User: The target is an SCP2 domain-containing protein from Oppiella nova, possibly just one domain of it: MPAFMTGKVSVKGNILLLQKLDTFWNQVQGQRKDPEMPNVKDIMLSHPMKPGLKSEVTVFELLQKLVRLPNLLSEGSAVDLAINKEGQLASKWRLNFPAGQSIGRLERADSTGPIDNVLTIDDNDFVRLTYNTLKLEDAIASGRVTYRGDQSTVPKLSKMFATSRILAKL

The starting design is a 75-residue minibinder: SKKVRITFNLKELLKMDPKELVKELLKKIIEETEDEDIKEQLEFVLENKLEENFEAALAFLSQYIKKHVEVELED

A model of the two together, with the target as the first chain:
């Protein structure tokens, strides 16, 4: 690129590096054998990652589980995942099942009003739930995780966390 | 803006396979990161996503570098 200049070395470095990573991303996506993951690309390209939260990375794995669970919740249903860091709300995600779509979507919900179904989880425990080293029902029983809302939703959320991810090979 | 600055050898960058590049990037960024929570997040990616979900590591790094990292290339 003839556009490289001394005063723009940092920009040149970022552009080349990001192009290299994009090549790897396309390679990973080209090897995918499972159904398309329609929500992942939107999250990757549009939502700003919050520094200091492991859940900001771990939500991609949750999306890889959701693809395997069509119609997990009824159309029009939503659950907020309220992520705490050191006892304070740090992030909120909304698991939505929009009309006409069988696969749940995760959307950034920090600025949205409250809804009836809310799962409140420490950032580290969100990782443990997603890696299936903490069972949702046990975490609720012990008070590590709190759930407010329709109790029939809990077994469905437990199934979501326990489900295998779709993994790409590199 | 307070971006983390890292330096990368151009010839090494062009030769690295995907896992080597992601691992080296994370190590360089971690070394230059002062915030403990951010460092812990980055260490989580280095230690877990390369083992369990390389796709997530790529997604995270791509967005993180755009927002928080300045990269200088050298010969």

How does it sit?

Expert: The binder's third helix lies against target Pro51, Lys54 and Tyr131, its fourth against target Trp25, Met44 and Phe60, and its last strand beside target Gly13 and Asn14. All structures and outcomes here are computed predictions, not measurements.

User: What about tyrosine in place of binder Leu21 and asparagine in place of binder Phe60?

Expert: The leucine touches target Leu17, Lys20 and Phe24, and the phenylalanine touches target Val57. This variant scores far below the start, with no reliable placement. Crowding or lost hydrophobic contact could be responsible.

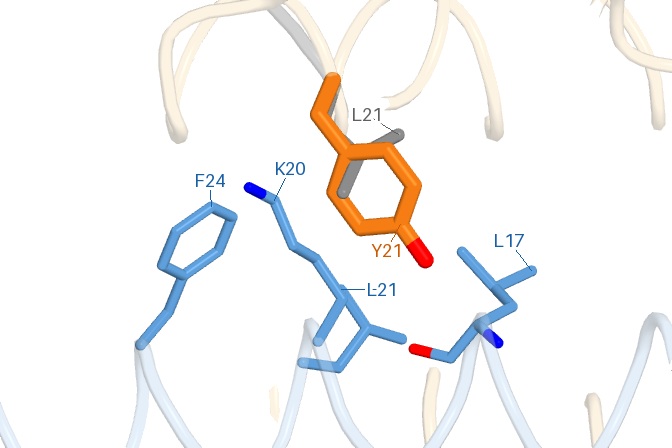
Tyrosine in place of Leu21, overlaid on the earlier pose near target Leu17 and Phe24, with the old side chain gray, the new orange and the target blue. In every panel, a dashed line is a polar contact in that particular model; only those that persist from model to model count as bonds in the text.

User: And phenylalanine in place of Leu25, glutamate in place of Phe44 and valine in place of Leu73?

Expert: Leu25 meets target Leu17 and Leu21, Phe44 meets target Lys54, Val127 and Tyr131, and Leu73 meets target Gly13. Predicted affinity falls sharply from the start, and no dependable complex emerges. Putting a charge on a largely hydrophobic patch may contribute.

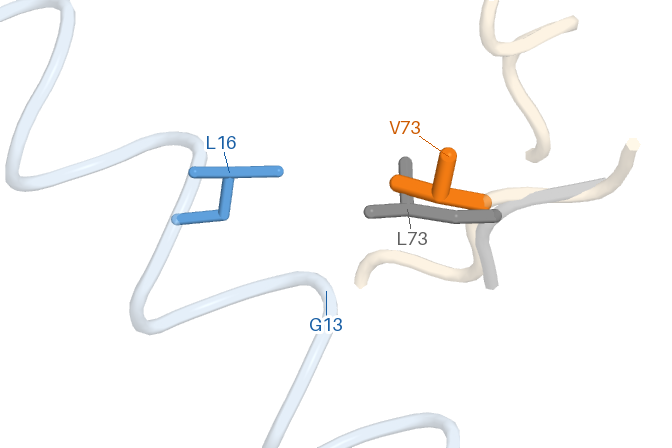
Valine in place of Leu73, overlaid on the earlier pose near target Gly13 and Leu16.

User: How about arginine in place of Leu21, phenylalanine in place of Leu25 and aspartate in place of Asn48?

Expert: The leucines face the target helix around Leu17, while Asn48 touches target Tyr131. The combination is computed to be strongly unfavorable, and its placement is uncertain. Larger side chains may fit poorly at either leucine position.

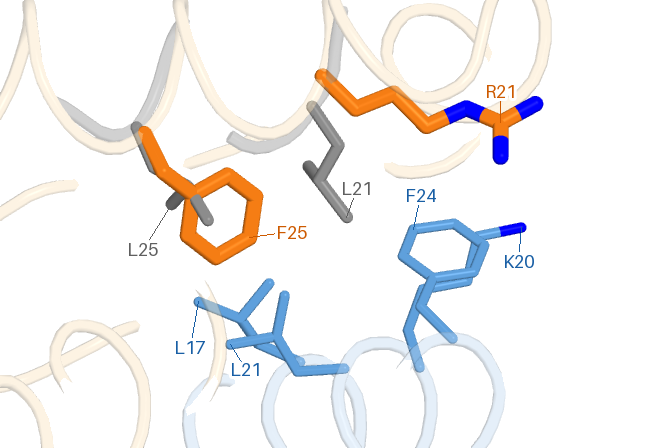
Arginine in place of Leu21 and phenylalanine in place of Leu25, overlaid on the earlier pose near target Leu17 and Phe24.

User: What of methionine in place of Leu13, arginine in place of Lys49 and leucine in place of Glu72?

Expert: Leu13 grazes target Leu16, Leu17 and Lys20, and Glu72 has no steady partner. Lys49 touches target Val57, forms a salt bridge with Glu61 and hydrogen-bonds to Tyr131. Predicted affinity rises, making this the best design so far, and all three mutations carry forward.

Met13 settles against target Leu16 and Leu17, and Leu72 against target Lys12. Arg49 keeps the lysine's interactions while also resting against target Glu61 and Tyr131, plausibly helped by its broad, flat tip. The added packing may outweigh contacts lost by binder Leu21 and Asn48, though no mutation can take sole credit.

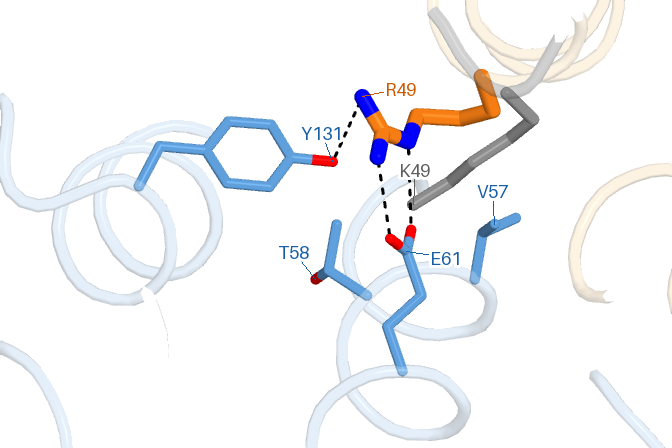
Arginine in place of Lys49, near target Val57, Glu61 and Tyr131.

User: From there, what about leucine in place of Met13, alanine in place of Pro18 and tyrosine in place of Arg49?

Expert: Met13 and Arg49 make the contacts just described, and Pro18 touches target Phe24. The variant scores far below the best design so far, without a trustworthy pose. Tyrosine cannot supply the positive charge facing target Glu61, which is one possible cause.

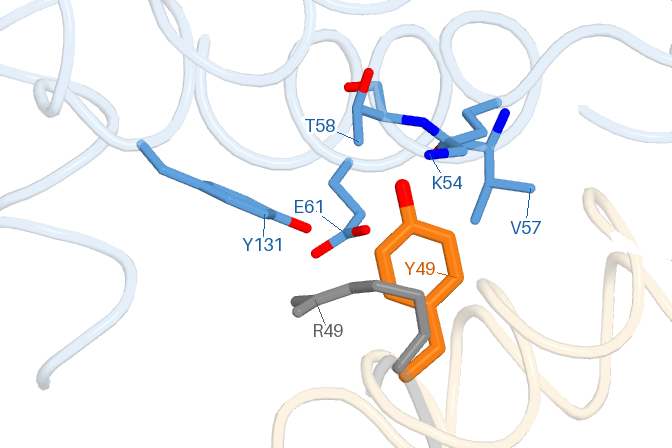
Tyrosine in place of Arg49, overlaid on the earlier pose near target Glu61 and Tyr131.

User: And leucine in place of Met13, lysine in place of Arg49 and isoleucine in place of Glu74?

Expert: The first two restore starting residues opposite target Leu16 and Glu61, while Glu74 forms a salt bridge with target Lys8. Predicted affinity falls steeply, leaving the placement unresolved. Losing both the recent packing and that charge pair may explain it.

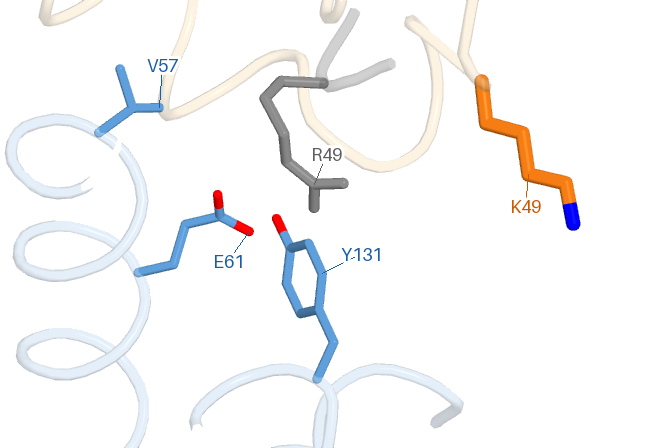
Lysine in place of Arg49, overlaid on the earlier pose near target Glu61 and Tyr131.

User: What about isoleucine in place of Glu40, methionine in place of Phe54 and glutamine in place of Leu73?

Expert: Glu40 pairs with target Lys54, and Phe54 touches target Val28. Leu73 lies against target Gly13 and Leu16, with a backbone hydrogen bond to Val11. The set is computed to be very unfavorable. Met54 reaches target Phe24 and Leu170, but Ile40 and Gln73 hardly engage, suggesting that the salt bridge or strand pairing matters.

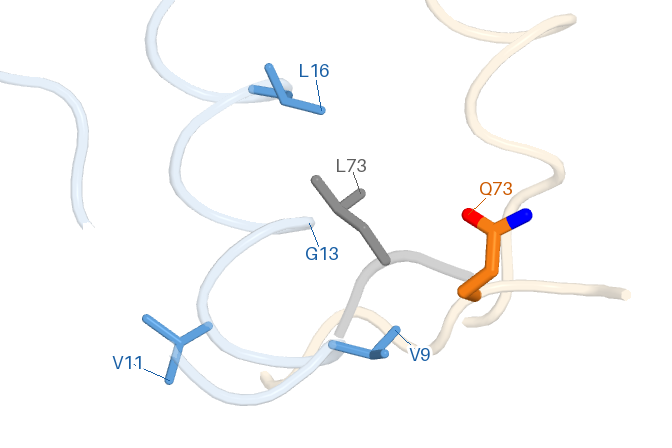
Glutamine in place of Leu73, near target Val9, Val11 and Leu16.

User: How about phenylalanine in place of Ala59 and asparagine in place of Lys67?

Expert: Ala59 touches target Trp25, Met44 and Phe60, while Lys67 has no consistent contact. This variant scores above the best design so far, and both mutations carry forward.

Phe59 rests against target Ile43, Met44 and Phe60, whereas Asn67 only brushes the target loop around Pro48. Binder His68 gains a hydrogen bond to the backbone of target Met49 as binder Gln63 loses one. The ring probably fills hydrophobic space that alanine leaves open, although its effect is not isolated.

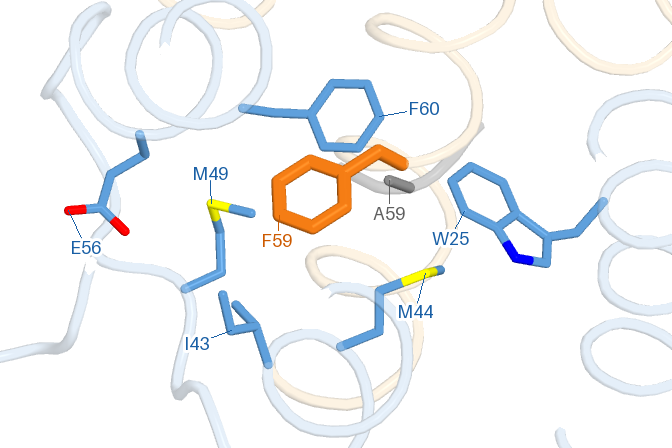
Phenylalanine in place of Ala59, near target Ile43, Met44 and Phe60.

User: What of histidine in place of Gln41 and asparagine in place of Ala56?

Expert: Gln41 hydrogen-bonds to the target backbone at Lys50, Gly52 and Leu53, and Ala56 sits against target Phe60 and Glu61. Predicted affinity falls greatly, with no credible docking. Histidine may miss glutamine's bonding geometry, and asparagine may crowd a tight spot.

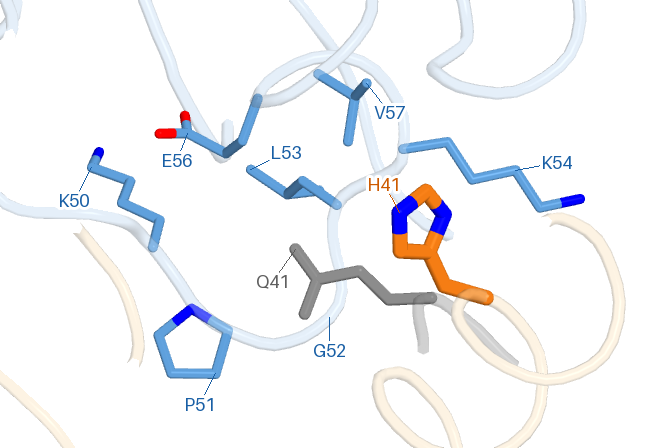
Histidine in place of Gln41, overlaid on the earlier pose near target Lys50, Gly52 and Leu53.

User: And asparagine in place of Asp17, glycine in place of Pro18 and valine in place of Ile65?

Expert: Asp17 skims target Phe24, Pro18 rests on it, and Ile65 touches target Leu17 and Leu18. The variant scores about level and is not kept. Gly18 scarcely reaches target Phe24 and Val65 retains only target Leu18, but new packing by binder Leu21 may compensate.

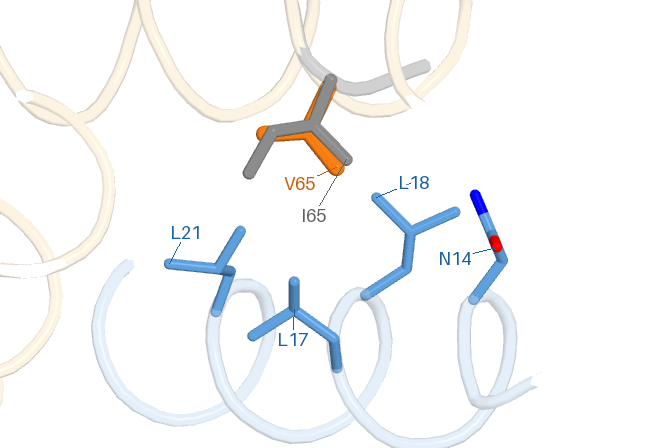
Valine in place of Ile65, near target Leu17 and Leu18.

User: What about glutamate in place of Asp37, tyrosine in place of Phe44 and lysine in place of Leu58?

Expert: Asp37 lies near target Glu86, Phe44 against target Lys54, Val127 and Tyr131, and Leu58 against target Leu21, Phe24 and Trp25. These mutations are computed to be highly unfavorable together. Glu37 touches target Pro51, Tyr44 keeps only target Lys54, and Lys58 only target Leu21. Added polarity probably suits these hydrophobic patches poorly.

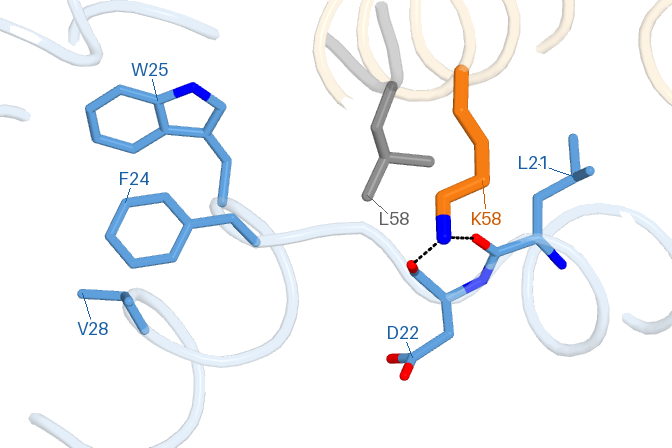
Lysine in place of Leu58, near target Leu21, Phe24 and Trp25.

User: How about isoleucine in place of Ala56 and leucine in place of binder Phe60?

Expert: The alanine meets target Phe60 and Glu61, and the phenylalanine meets target Met49 and Val57. Predicted affinity falls a long way. Leu60 keeps both partners, but Ile56 loses target Glu61, and binder Glu55 loses its bonds to target Arg32 and Gln64. Bulk at position 56 may disturb its neighbor.

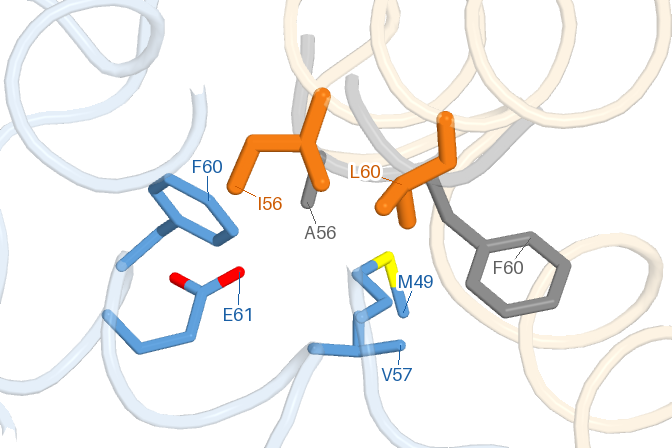
Isoleucine in place of Ala56 and leucine in place of binder Phe60, near target Val57 and Phe60.

User: And methionine in place of Asp17, lysine in place of Phe54 and threonine in place of Leu73?

Expert: Asp17 grazes target Phe24, Phe54 touches target Val28 and Leu170, and Leu73 engages target Val11, Gly13 and Leu16. The result scores far below the best design so far. Met17 and Lys54 find no stable partners, and Thr73 just brushes target Val9, pointing to lost hydrophobic packing and strand pairing.

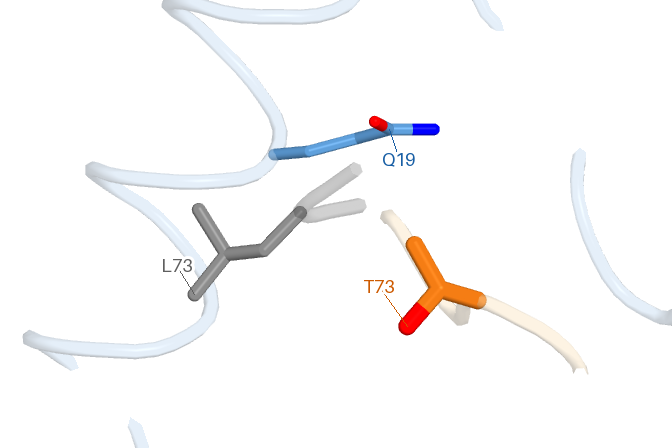
Threonine in place of Leu73, with the old binder overlaid on the new pose and target Gln19 drawn.

User: What of glutamate in place of Asp37, arginine in place of Glu55 and methionine in place of Phe59?

Expert: Asp37 is near target Glu86, and Phe59 covers the patch around target Met44. Glu55 pairs with target Arg32 and hydrogen-bonds to Gln29 and Gln64. There is a large fall in predicted affinity. Glu37 makes little contact and Met59 still finds hydrophobic partners, but Arg55 loses the bond to target Gln64 and brings positive charge beside Arg32. Repulsion is a plausible contributor.

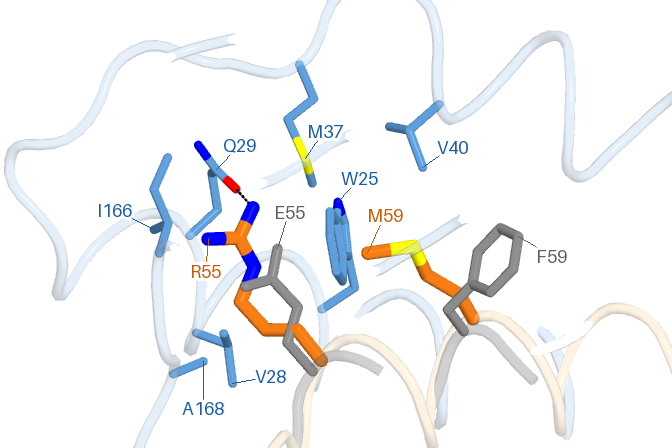
Arginine in place of Glu55 and methionine in place of Phe59, near target Trp25, Gln29 and Val40.

User: What about lysine in place of Glu34, lysine in place of Glu52 and phenylalanine in place of Tyr64?

Expert: Glu34 has no regular partner, Glu52 skims target Leu167, and Tyr64 skims target Met49 and Pro51. Predicted affinity is essentially unchanged, and the mutations are not kept. Lys34 stays free, Lys52 makes a backbone hydrogen bond to target Arg165, and Phe64 touches target Pro51. These positions may be too peripheral for such gains to count.

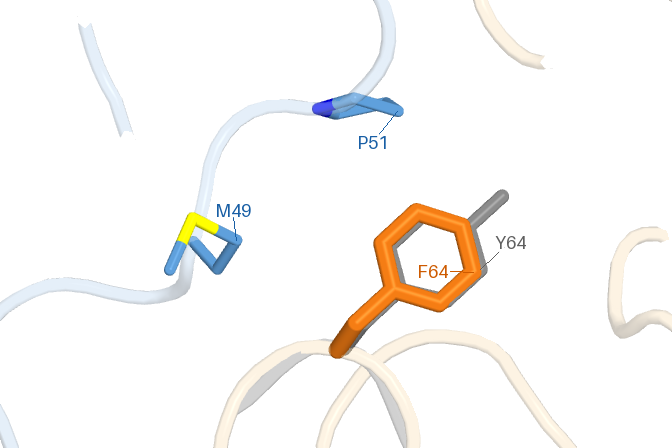
Phenylalanine in place of Tyr64, near target Met49 and Pro51.

User: And methionine in place of Glu40 and glycine in place of Gln41?

Expert: Glu40 pairs with target Lys54, and Gln41 bonds to the adjacent target loop. The pair is computed to be strongly unfavorable, yielding no convincing arrangement. Both sets of polar bonds are presumably lost, and glycine may also loosen the helix.

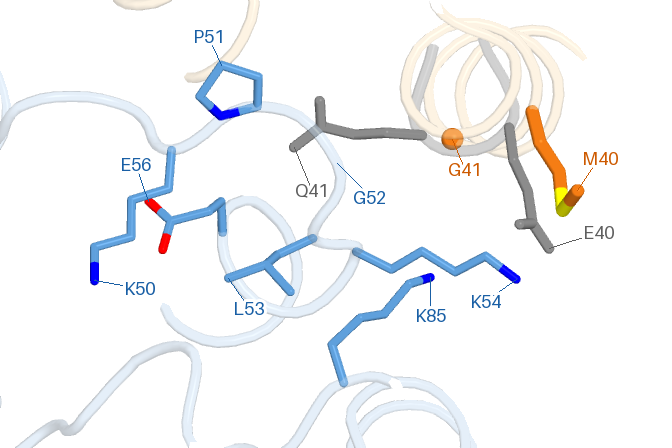
Methionine in place of Glu40 and glycine in place of Gln41, overlaid on the earlier pose near target Gly52 and Lys54.

User: How about isoleucine in place of Tyr64 and glycine in place of Val71?

Expert: Tyr64 lightly touches target Met49 and Pro51. Val71 bonds through its backbone to target Gly13 and Asn14 and rests against Asn14 and Leu17. Predicted affinity falls sharply. Ile64 has no lasting contact, Gly71 loses those bonds, and binder Met13 leaves target Leu16 and Leu17. Glycine's flexibility may unsettle the strand and nearby packing.

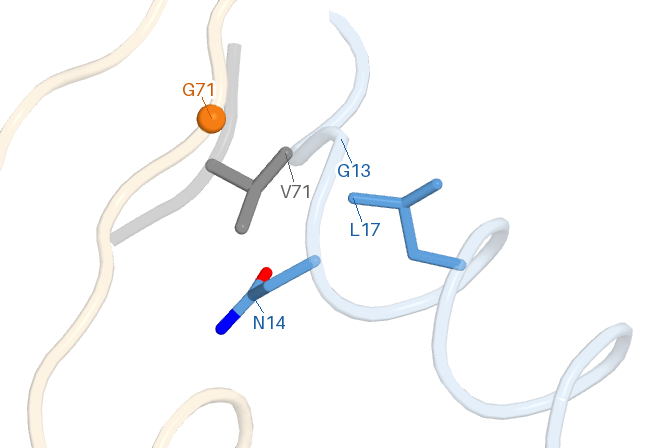
Glycine in place of Val71, near target Gly13, Asn14 and Leu17.

User: Which design is best overall?

Expert: It carries Met13, Arg49, Phe59, Asn67 and Leu72, and scores far above the start with a confidently predicted interface: SKKVRITFNLKEMLKMDPKELVKELLKKIIEETEDEDIKEQLEFVLENRLEENFEAALFFLSQYIKNHVEVLLED

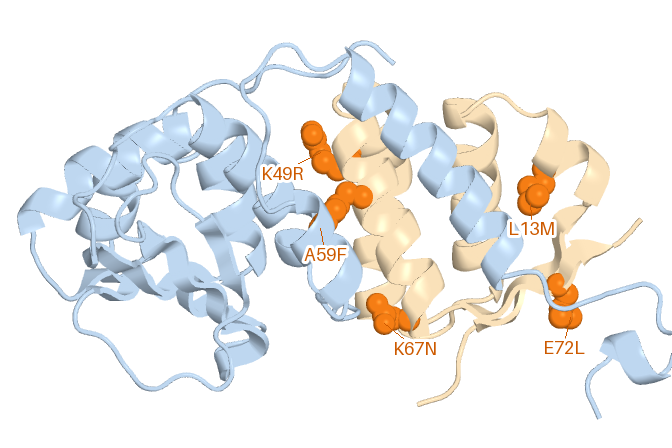
The final complex, with the target pale blue, the binder pale orange and side chains differing from the start as orange spheres.

User: What does this target want from a binder?

Expert: The predictions favor hydrophobic binder residues at Phe44, Phe54, Leu58 and Phe59, with a small Ala56. Around these they favor matched polar groups: Glu40 opposite target Lys54, Arg49 opposite target Glu61, Glu55 opposite target Arg32, and Gln41's amide against the target loop backbone. Binder Val71 and Leu73 combine strand pairing with nonpolar packing, and Met13 covers the same target leucines.

They argue against charge on the hydrophobic patches, positive charge facing target Arg32, extra bulk at binder positions 21, 25 and 56, and glycine at 41 or 71. Because every variant combines mutations, each preference remains an inference.